# Tuning a minibinder against a MoaD/ThiS family protein

The target is a MoaD/ThiS family protein from Thermodesulfobacteriota: MNPDPNTTIRMFGVLYTLRRQSGLPPTARVFIPPEGRHCLDIAREVRLPVDKIEGVFINHTAYPPDRIIMPGDRVAFIPTGVPGSDWLSYSLRKNQESRH

The starting design is an 84-residue minibinder: QRRYRAKAVVLTPDGRPLPNVSADVSVEQTSPTTLRIRARLRINGRVVASSTVDVPRNPAERGLVNLEIEADGEEYDVIVMVRR

The predicted pose of the binder on its target:
Amino acid sequence: MNPDPNTTIRMFGVLYTLRRQSGLPPTARVFIPPEGRHCLDIAREVRLPVDKIEGVFINHTAYPPDRIIMPGDRVAFIPTGVPGSDWLSYSLRKNQESRH
Amino acid sequence: QRRYRAKAVVLTPDGRPLPNVSADVSVEQTSPTTLRIRARLRINGRVVASSTVDVPRNPAERGLVNLEIEADGEEYDVIVMVRR
């Protein structure tokens, strides 16, 4: 039995276009347990192409797509091809390089 | 040093910019760990809506922030590029 959804995932850009072409809304409702879920596992559940995801906005801030989503997070997947995506890649690489 | 600069791109839900739609953005550090981002949505040169969010200060000196601003029945995604 599937638990009731508790978290809304927003999609825009090519991800929104794919949803609309399938007659689906720009959001999806998913269940996130207390320990969280990896954002790409959520993307696969809602049938988004993970190769078109560059990152994730969590509570207004961008992160790499390796983050865990917690219940109550405000979530939007960041598609490829968005203006400013070069800026995202630079920012994410700088954060990961500081992990020597 | 403590001053942050920002610029914004405004997108329709399908991820496209529109030439008549833009946003004025500002960044204020309100605590050692928090930035306040204010965005004012402009359509045809007029400010039609605004939004403010508080986000964690990004130690990497560059970052992306999003806001959603509704005007005239449309929801726009405002992508803010923040740098020191």

The binder's fifth strand forms backbone hydrogen bonds with target His60 and Ala62, placing binder Leu64 and Asn66 against target Phe57. Binder Glu68 makes salt bridges with target Arg10 and Arg74, while binder Arg62, Met81 and Arg83 meet Trp87 on a target helix. A binder loop carrying Pro13 and Asp14 rests on target Tyr16.

All structures and outcomes here come from comparing computed models, not from measurement. Each trial mutates the baseline, the best binder so far.

## 1. Asn66Leu

Asn66Leu is predicted to be beneficial and becomes the baseline. This fifth-strand position gives up a hydrogen bond to target Arg74 but keeps its backbone bonds to target His60 and its contact with target Phe57. Leucine's nonpolar side chain probably suits that aromatic ring better than an amide does.

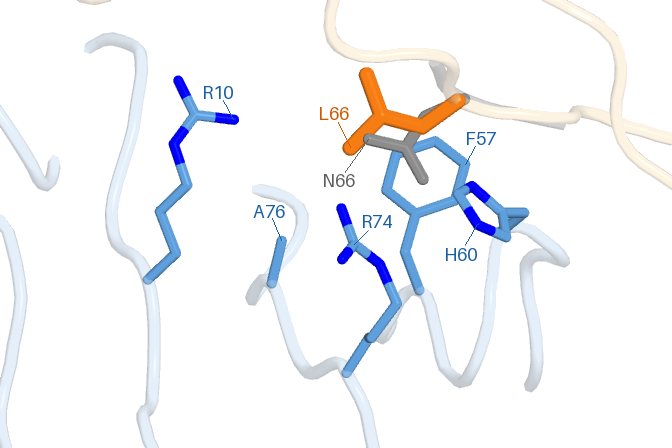
Asn66Leu near target Phe57, His60 and Arg74, with the old side chain gray, the new one orange and target residues blue. Throughout, dashed lines are the polar contacts of just the one model drawn; the text follows the consensus of the predictions, so the two can differ.

## 2. Leu64Met, Glu75Thr, Ile79Phe

Together, Leu64Met, Glu75Thr and Ile79Phe are predicted to be neutral, so the baseline stands. On the sixth strand, Phe79 reaches target Phe12 and Phe57, while Thr75 loses a marginal contact with target Arg10. Binder Met64 trades packing against target Ala62 for Leu88. Gains and losses may cancel.

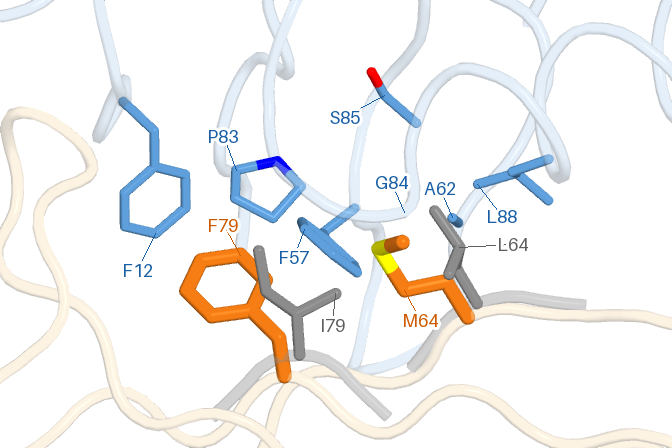
Leu64Met and Ile79Phe with target Phe12, Phe57, Ala62 and Leu88.

## 3. Leu66Asn, Val78Ala, Met81Arg

The prediction for Leu66Asn, Val78Ala and Met81Arg is deleterious. The binder shifts, and its residue 81 exchanges target Gly84 for Tyr90 while keeping Trp87. Binder position 78 makes no consistent contact either way. Undoing the first trial's mutation plausibly contributes.

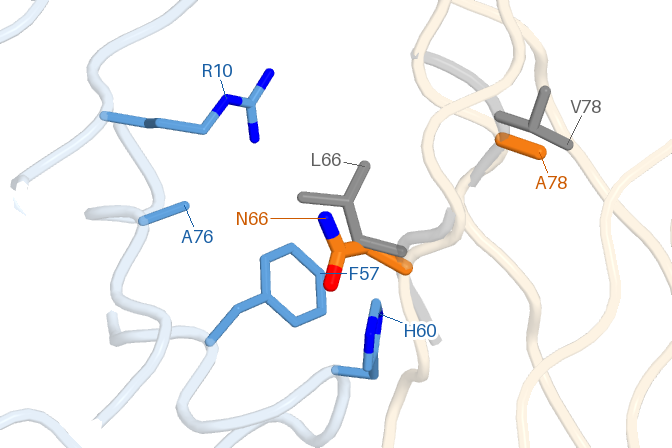
Leu66Asn and Val78Ala with target Phe57 and His60.

## 4. Asn58Gln, Arg62Val, Leu66Val

Combining Asn58Gln, Arg62Val and Leu66Val is predicted to be deleterious. Binder Gln58 picks up target Thr61, and binder Val62 touches target Ser91 without the former backbone hydrogen bond. The shorter Val66 still meets target Phe57, perhaps less snugly, but no single mutation can be blamed.

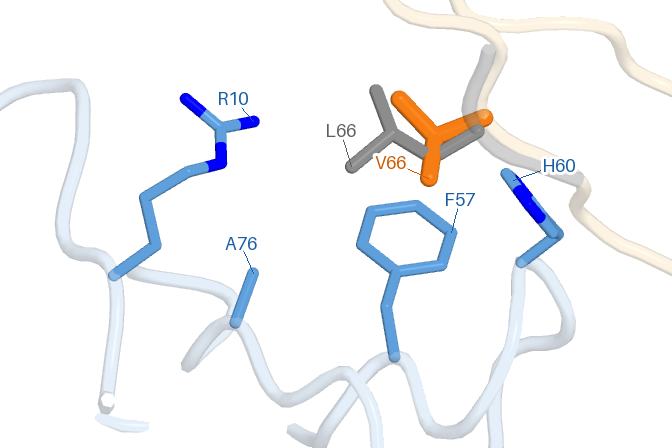
Leu66Val beside target Phe57 and His60.

## 5. Asp14Asn, Glu68Lys, Ile79Val

Asp14Asn, Glu68Lys and Ile79Val are predicted to be strongly deleterious. The binder can no longer be placed reliably, so its new contacts are unknown. Charge reversal is a likely cause, since lysine replaces the glutamate that paired with target Arg10 and Arg74.

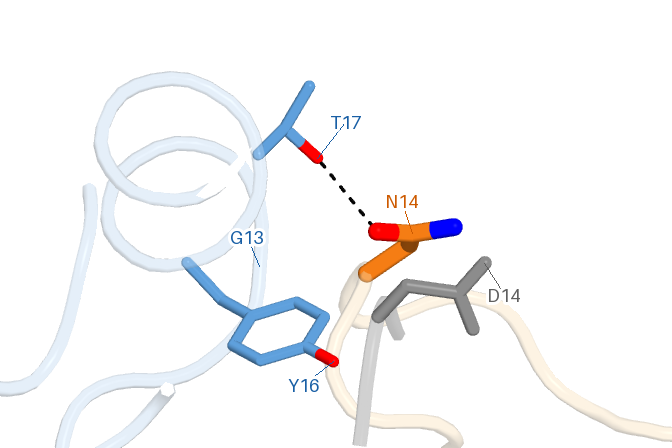
Asp14Asn with target Gly13, Tyr16 and Thr17.

## 6. Leu66Tyr

On its own, Leu66Tyr is predicted to be strongly deleterious. Tyrosine retains target Phe57, reaches target Ala76 and hydrogen-bonds to target Arg10, but binder Leu64 loses its backbone bond to target Ala62. The bulky ring may pry the paired strands apart.

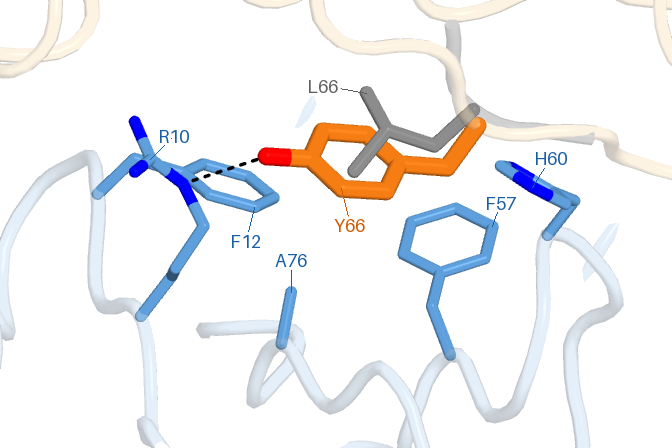
Leu66Tyr among target Arg10, Phe57 and Ala76.

## 7. Val55Arg

Val55Arg has a strongly deleterious predicted effect. The fourth-strand valine grazes target Asn59, His60 and Thr61, whereas arginine grazes only the last. These faint contacts do not explain so large a change.

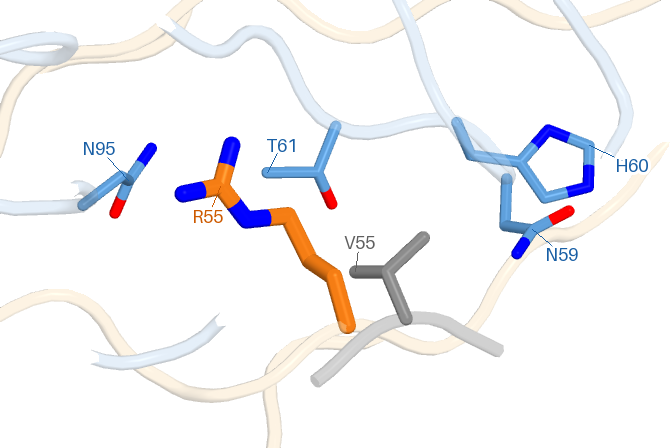
Val55Arg near target Asn59, His60 and Thr61.

## 8. Asp14Pro, Glu68Lys, Met81Arg

As a set, Asp14Pro, Glu68Lys and Met81Arg are predicted to be strongly deleterious. The salt bridges to target Arg10 and Arg74 vanish, and the binder moves. Its Pro14 only brushes target Tyr16, and its Pro13 loses the backbone bond to target Gly13. Binder Arg81 reaches target Tyr90, apparently without compensating.

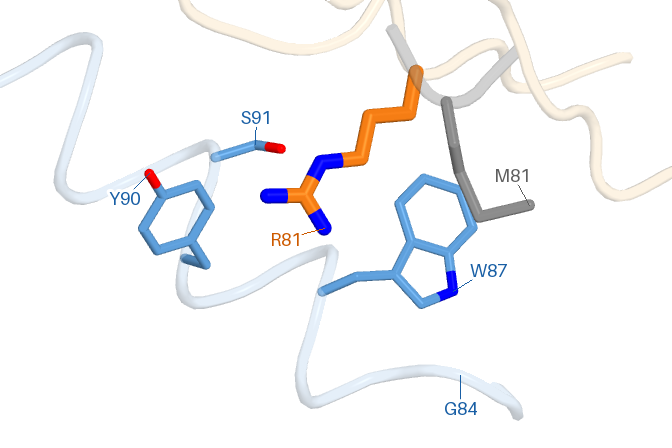
Met81Arg with target Gly84, Trp87 and Tyr90.

## 9. Leu11Glu, Asn58Pro, Ile79Phe

Leu11Glu, Asn58Pro and Ile79Phe are predicted to be beneficial, and all enter the baseline. Where isoleucine made only glancing contact, Phe79 nestles against target Phe12, Phe57 and Pro83, a nonpolar patch suited to an aromatic ring. First-strand Glu11 lies more firmly on target Pro83, while binder Pro58 has no steady partner. Phe79 also appears in neutral trial 2, so the credit stays with the group.

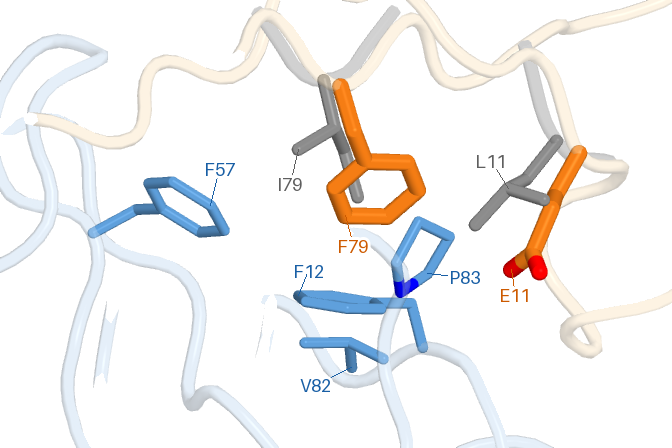
Ile79Phe and Leu11Glu with target Phe12, Phe57 and Pro83.

## 10. Val65Leu, Glu68Gln, Asp77Gln

A strongly deleterious outcome is predicted for Val65Leu, Glu68Gln and Asp77Gln. Neutralizing both acids removes their salt bridges, leaving Gln68 a hydrogen bond to target Arg74. Binder Leu65 loosens against target His60, and the backbone bond to target Ala62 disappears. Lost charge pairing and weakened strand pairing could both matter.

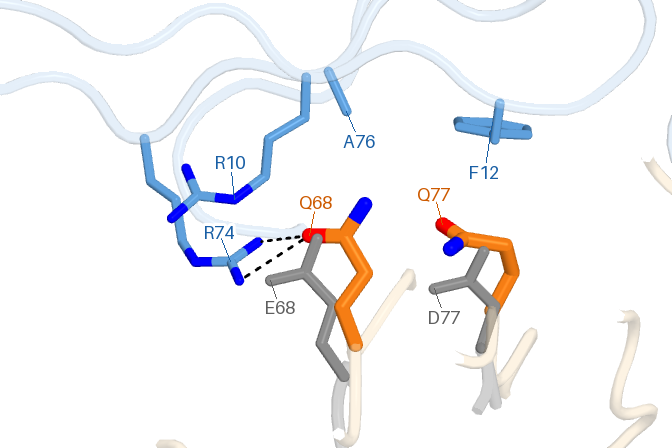
Glu68Gln and Asp77Gln near target Arg10, Phe12 and Arg74.

## 11. Arg62Val, Leu64Met, Val82Leu

Arg62Val, Leu64Met and Val82Leu are jointly predicted to be beneficial and are carried forward. Binder Val62 keeps target Trp87 and Tyr90, adding target Ser91 and a backbone bond to target Asn95. Flexible Met64 extends to target Gly84 and Leu88, while Leu82 remains peripheral. The binder's Pro59–Ala60 loop also settles onto target Lys94 and Asn95, suggesting a closer fit along the helix. No mutation's share is isolated.

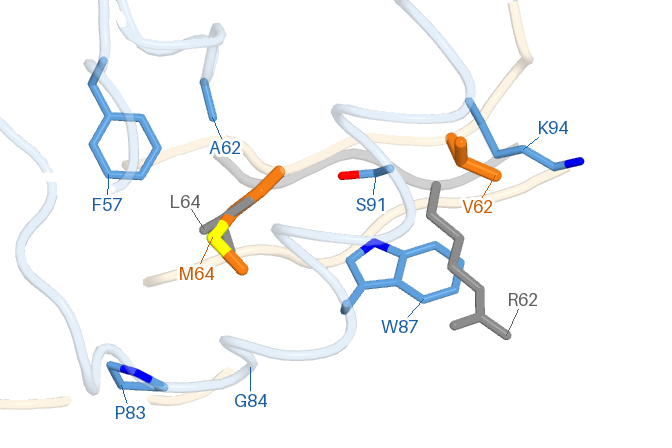
Leu64Met and Arg62Val with target Phe57, Gly84, Trp87 and Ser91.

## 12. Leu66Thr

Leu66Thr is predicted to be strongly deleterious. Contacts with target Phe57 and His60 persist, so they do not explain the result. A small polar side chain presumably covers the ring less well than leucine.

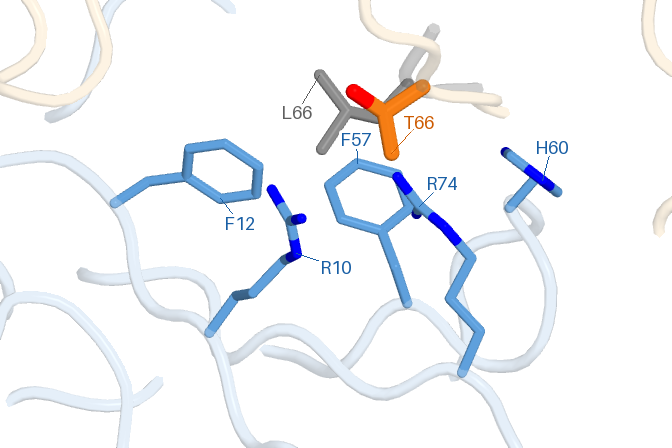
Leu66Thr beside target Phe12, Phe57 and His60.

## 13. Pro59Ser, Met64Ser, Glu68Trp

For Pro59Ser, Met64Ser and Glu68Trp, the prediction is strongly deleterious. Binder Ser64 loses target Gly84, Leu88 and the backbone bond to target Ala62. Binder Trp68 lies against both target arginines but cannot form salt bridges. New hydrogen bonds from the serines to target Ser91 and Asn95 seem a poor exchange.

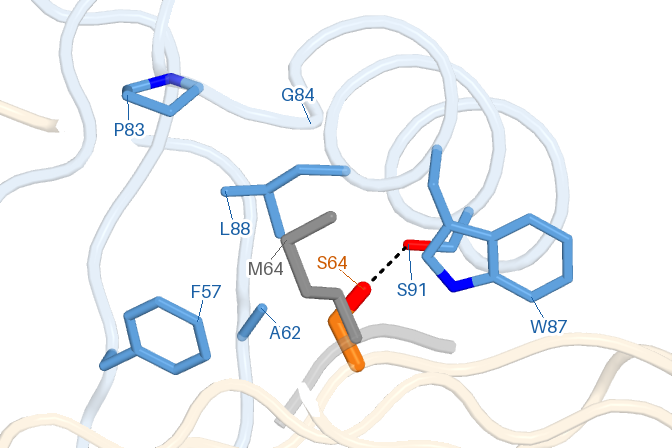
Met64Ser with target Phe57, Ala62, Leu88 and Ser91.

## 14. Pro13Gln, Asp14Val, Pro59Leu

The loop mutations Pro13Gln, Asp14Val and Pro59Leu are predicted to be strongly deleterious. Binder Gln13 bonds to the backbone of target Met11 and Pro26 instead of Gly13, though target Tyr16 stays covered. Binder Leu59 leaves target Ser98 for Thr61 and Tyr63, and binder Ala60 loses its bond to target Asn95. Removing the prolines may loosen both loops.

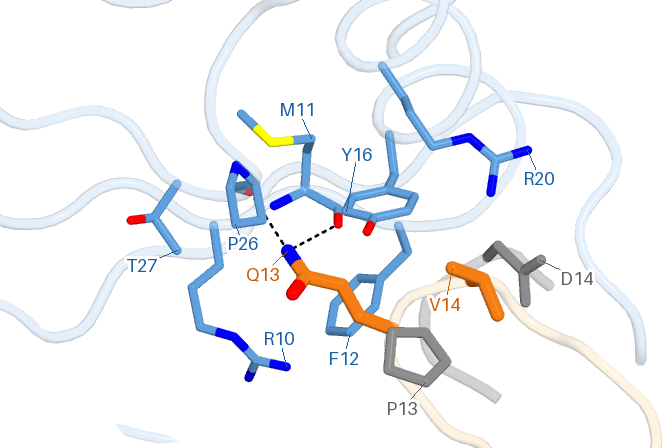
Pro13Gln and Asp14Val near target Met11, Tyr16 and Pro26.

## 15. Leu82Phe

Leu82Phe is predicted to be neutral, and the baseline keeps leucine. Either residue only skims target Trp87, so the ring probably has little to engage. Binder Val62 loses contact with target Tyr90 at no evident cost.

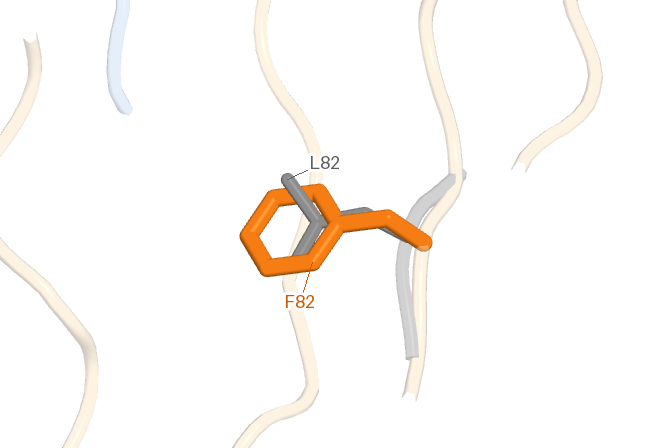
Leu82Phe, with no target residue near enough to draw.

## 16. Gly15Tyr

The predicted effect of Gly15Tyr is deleterious. Glycine hardly reaches target Gly13, whereas tyrosine contacts it along with target Phe12, Pro79 and Val82. However, binder Val9 and Glu11 lose target Pro83, suggesting that the added bulk in this loop displaces existing packing.

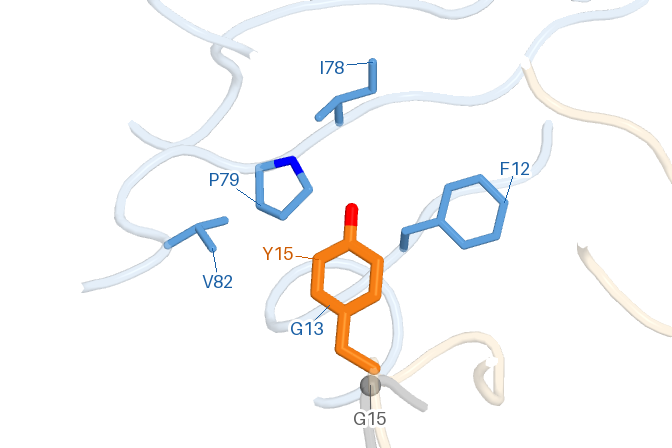
Gly15Tyr among target Phe12, Gly13, Pro79 and Val82.

## 17. Pro59Val

Pro59Val alone is predicted to be strongly deleterious. Valine retains target Ser98 but replaces packing against target Asn95 with a backbone hydrogen bond. Proline's ring restricts the backbone and may hold this loop against the helix, consistent with the serine and leucine variants.

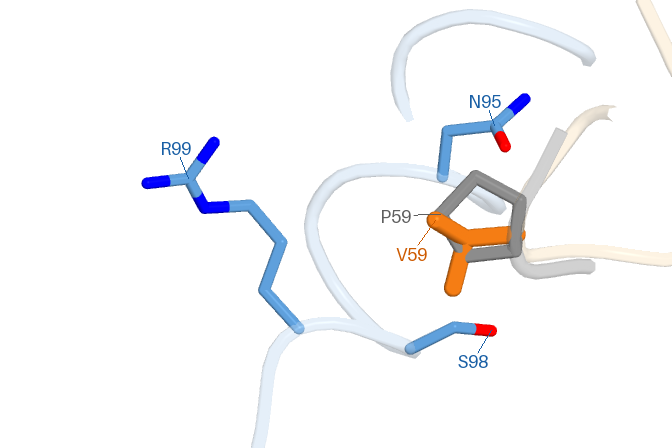
Pro59Val beside target Asn95, Ser98 and Arg99.

## 18. Asp14Pro, Val62Arg, Met81Arg

Asp14Pro, Val62Arg and Met81Arg are predicted to be strongly deleterious in combination. Binder Pro14 and Arg81 keep target Tyr16 and Trp87 respectively, but binder Arg62 loses target Ser91 and Asn95, and binder Ala60 also parts from the latter. Long, charged side chains may hinder close approach to the helix.

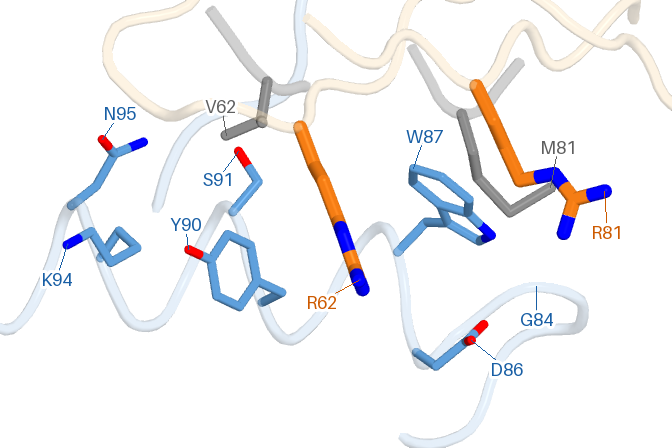
Val62Arg and Met81Arg with target Trp87, Tyr90, Ser91 and Asn95.

## The resulting design

The best design comes from trial 11 and is predicted to be far better than the start. It carries Leu11Glu, Asn58Pro, Arg62Val, Leu64Met, Asn66Leu, Ile79Phe and Val82Leu.

Its sequence is: QRRYRAKAVVETPDGRPLPNVSADVSVEQTSPTTLRIRARLRINGRVVASSTVDVPRPPAEVGMVLLEIEADGEEYDVFVMLRR

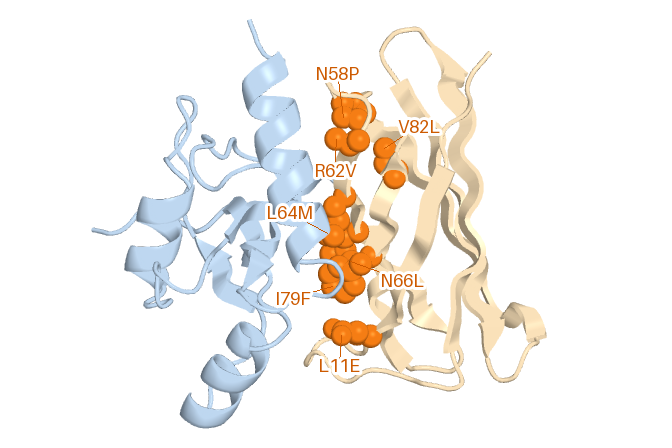
The final complex, with the target pale blue, the binder pale orange and side chains that differ from the start as orange spheres.

## What this target wants

The predictions favor a binder strand that pairs with the backbone of target His60 and Ala62 and covers target Phe57 with nonpolar side chains. The clearest preference is leucine at binder position 66, where asparagine, threonine and tyrosine each fare worse. Binder Val62 and Met64 along the target helix, and binder Phe79 on the nonpolar patch, are favored too, though only as parts of combinations.

Around this core, the models favor acids at binder positions 68 and 77 facing the target's arginines, and binder Pro13 against target Gly13 and Tyr16, again on grouped evidence. Single mutations support keeping binder Pro59, Val55 and Gly15.

The predictions argue against removing or reversing those negative charges, replacing the contacting loop prolines, and adding bulk that gains new contacts at the expense of strand pairing or established packing.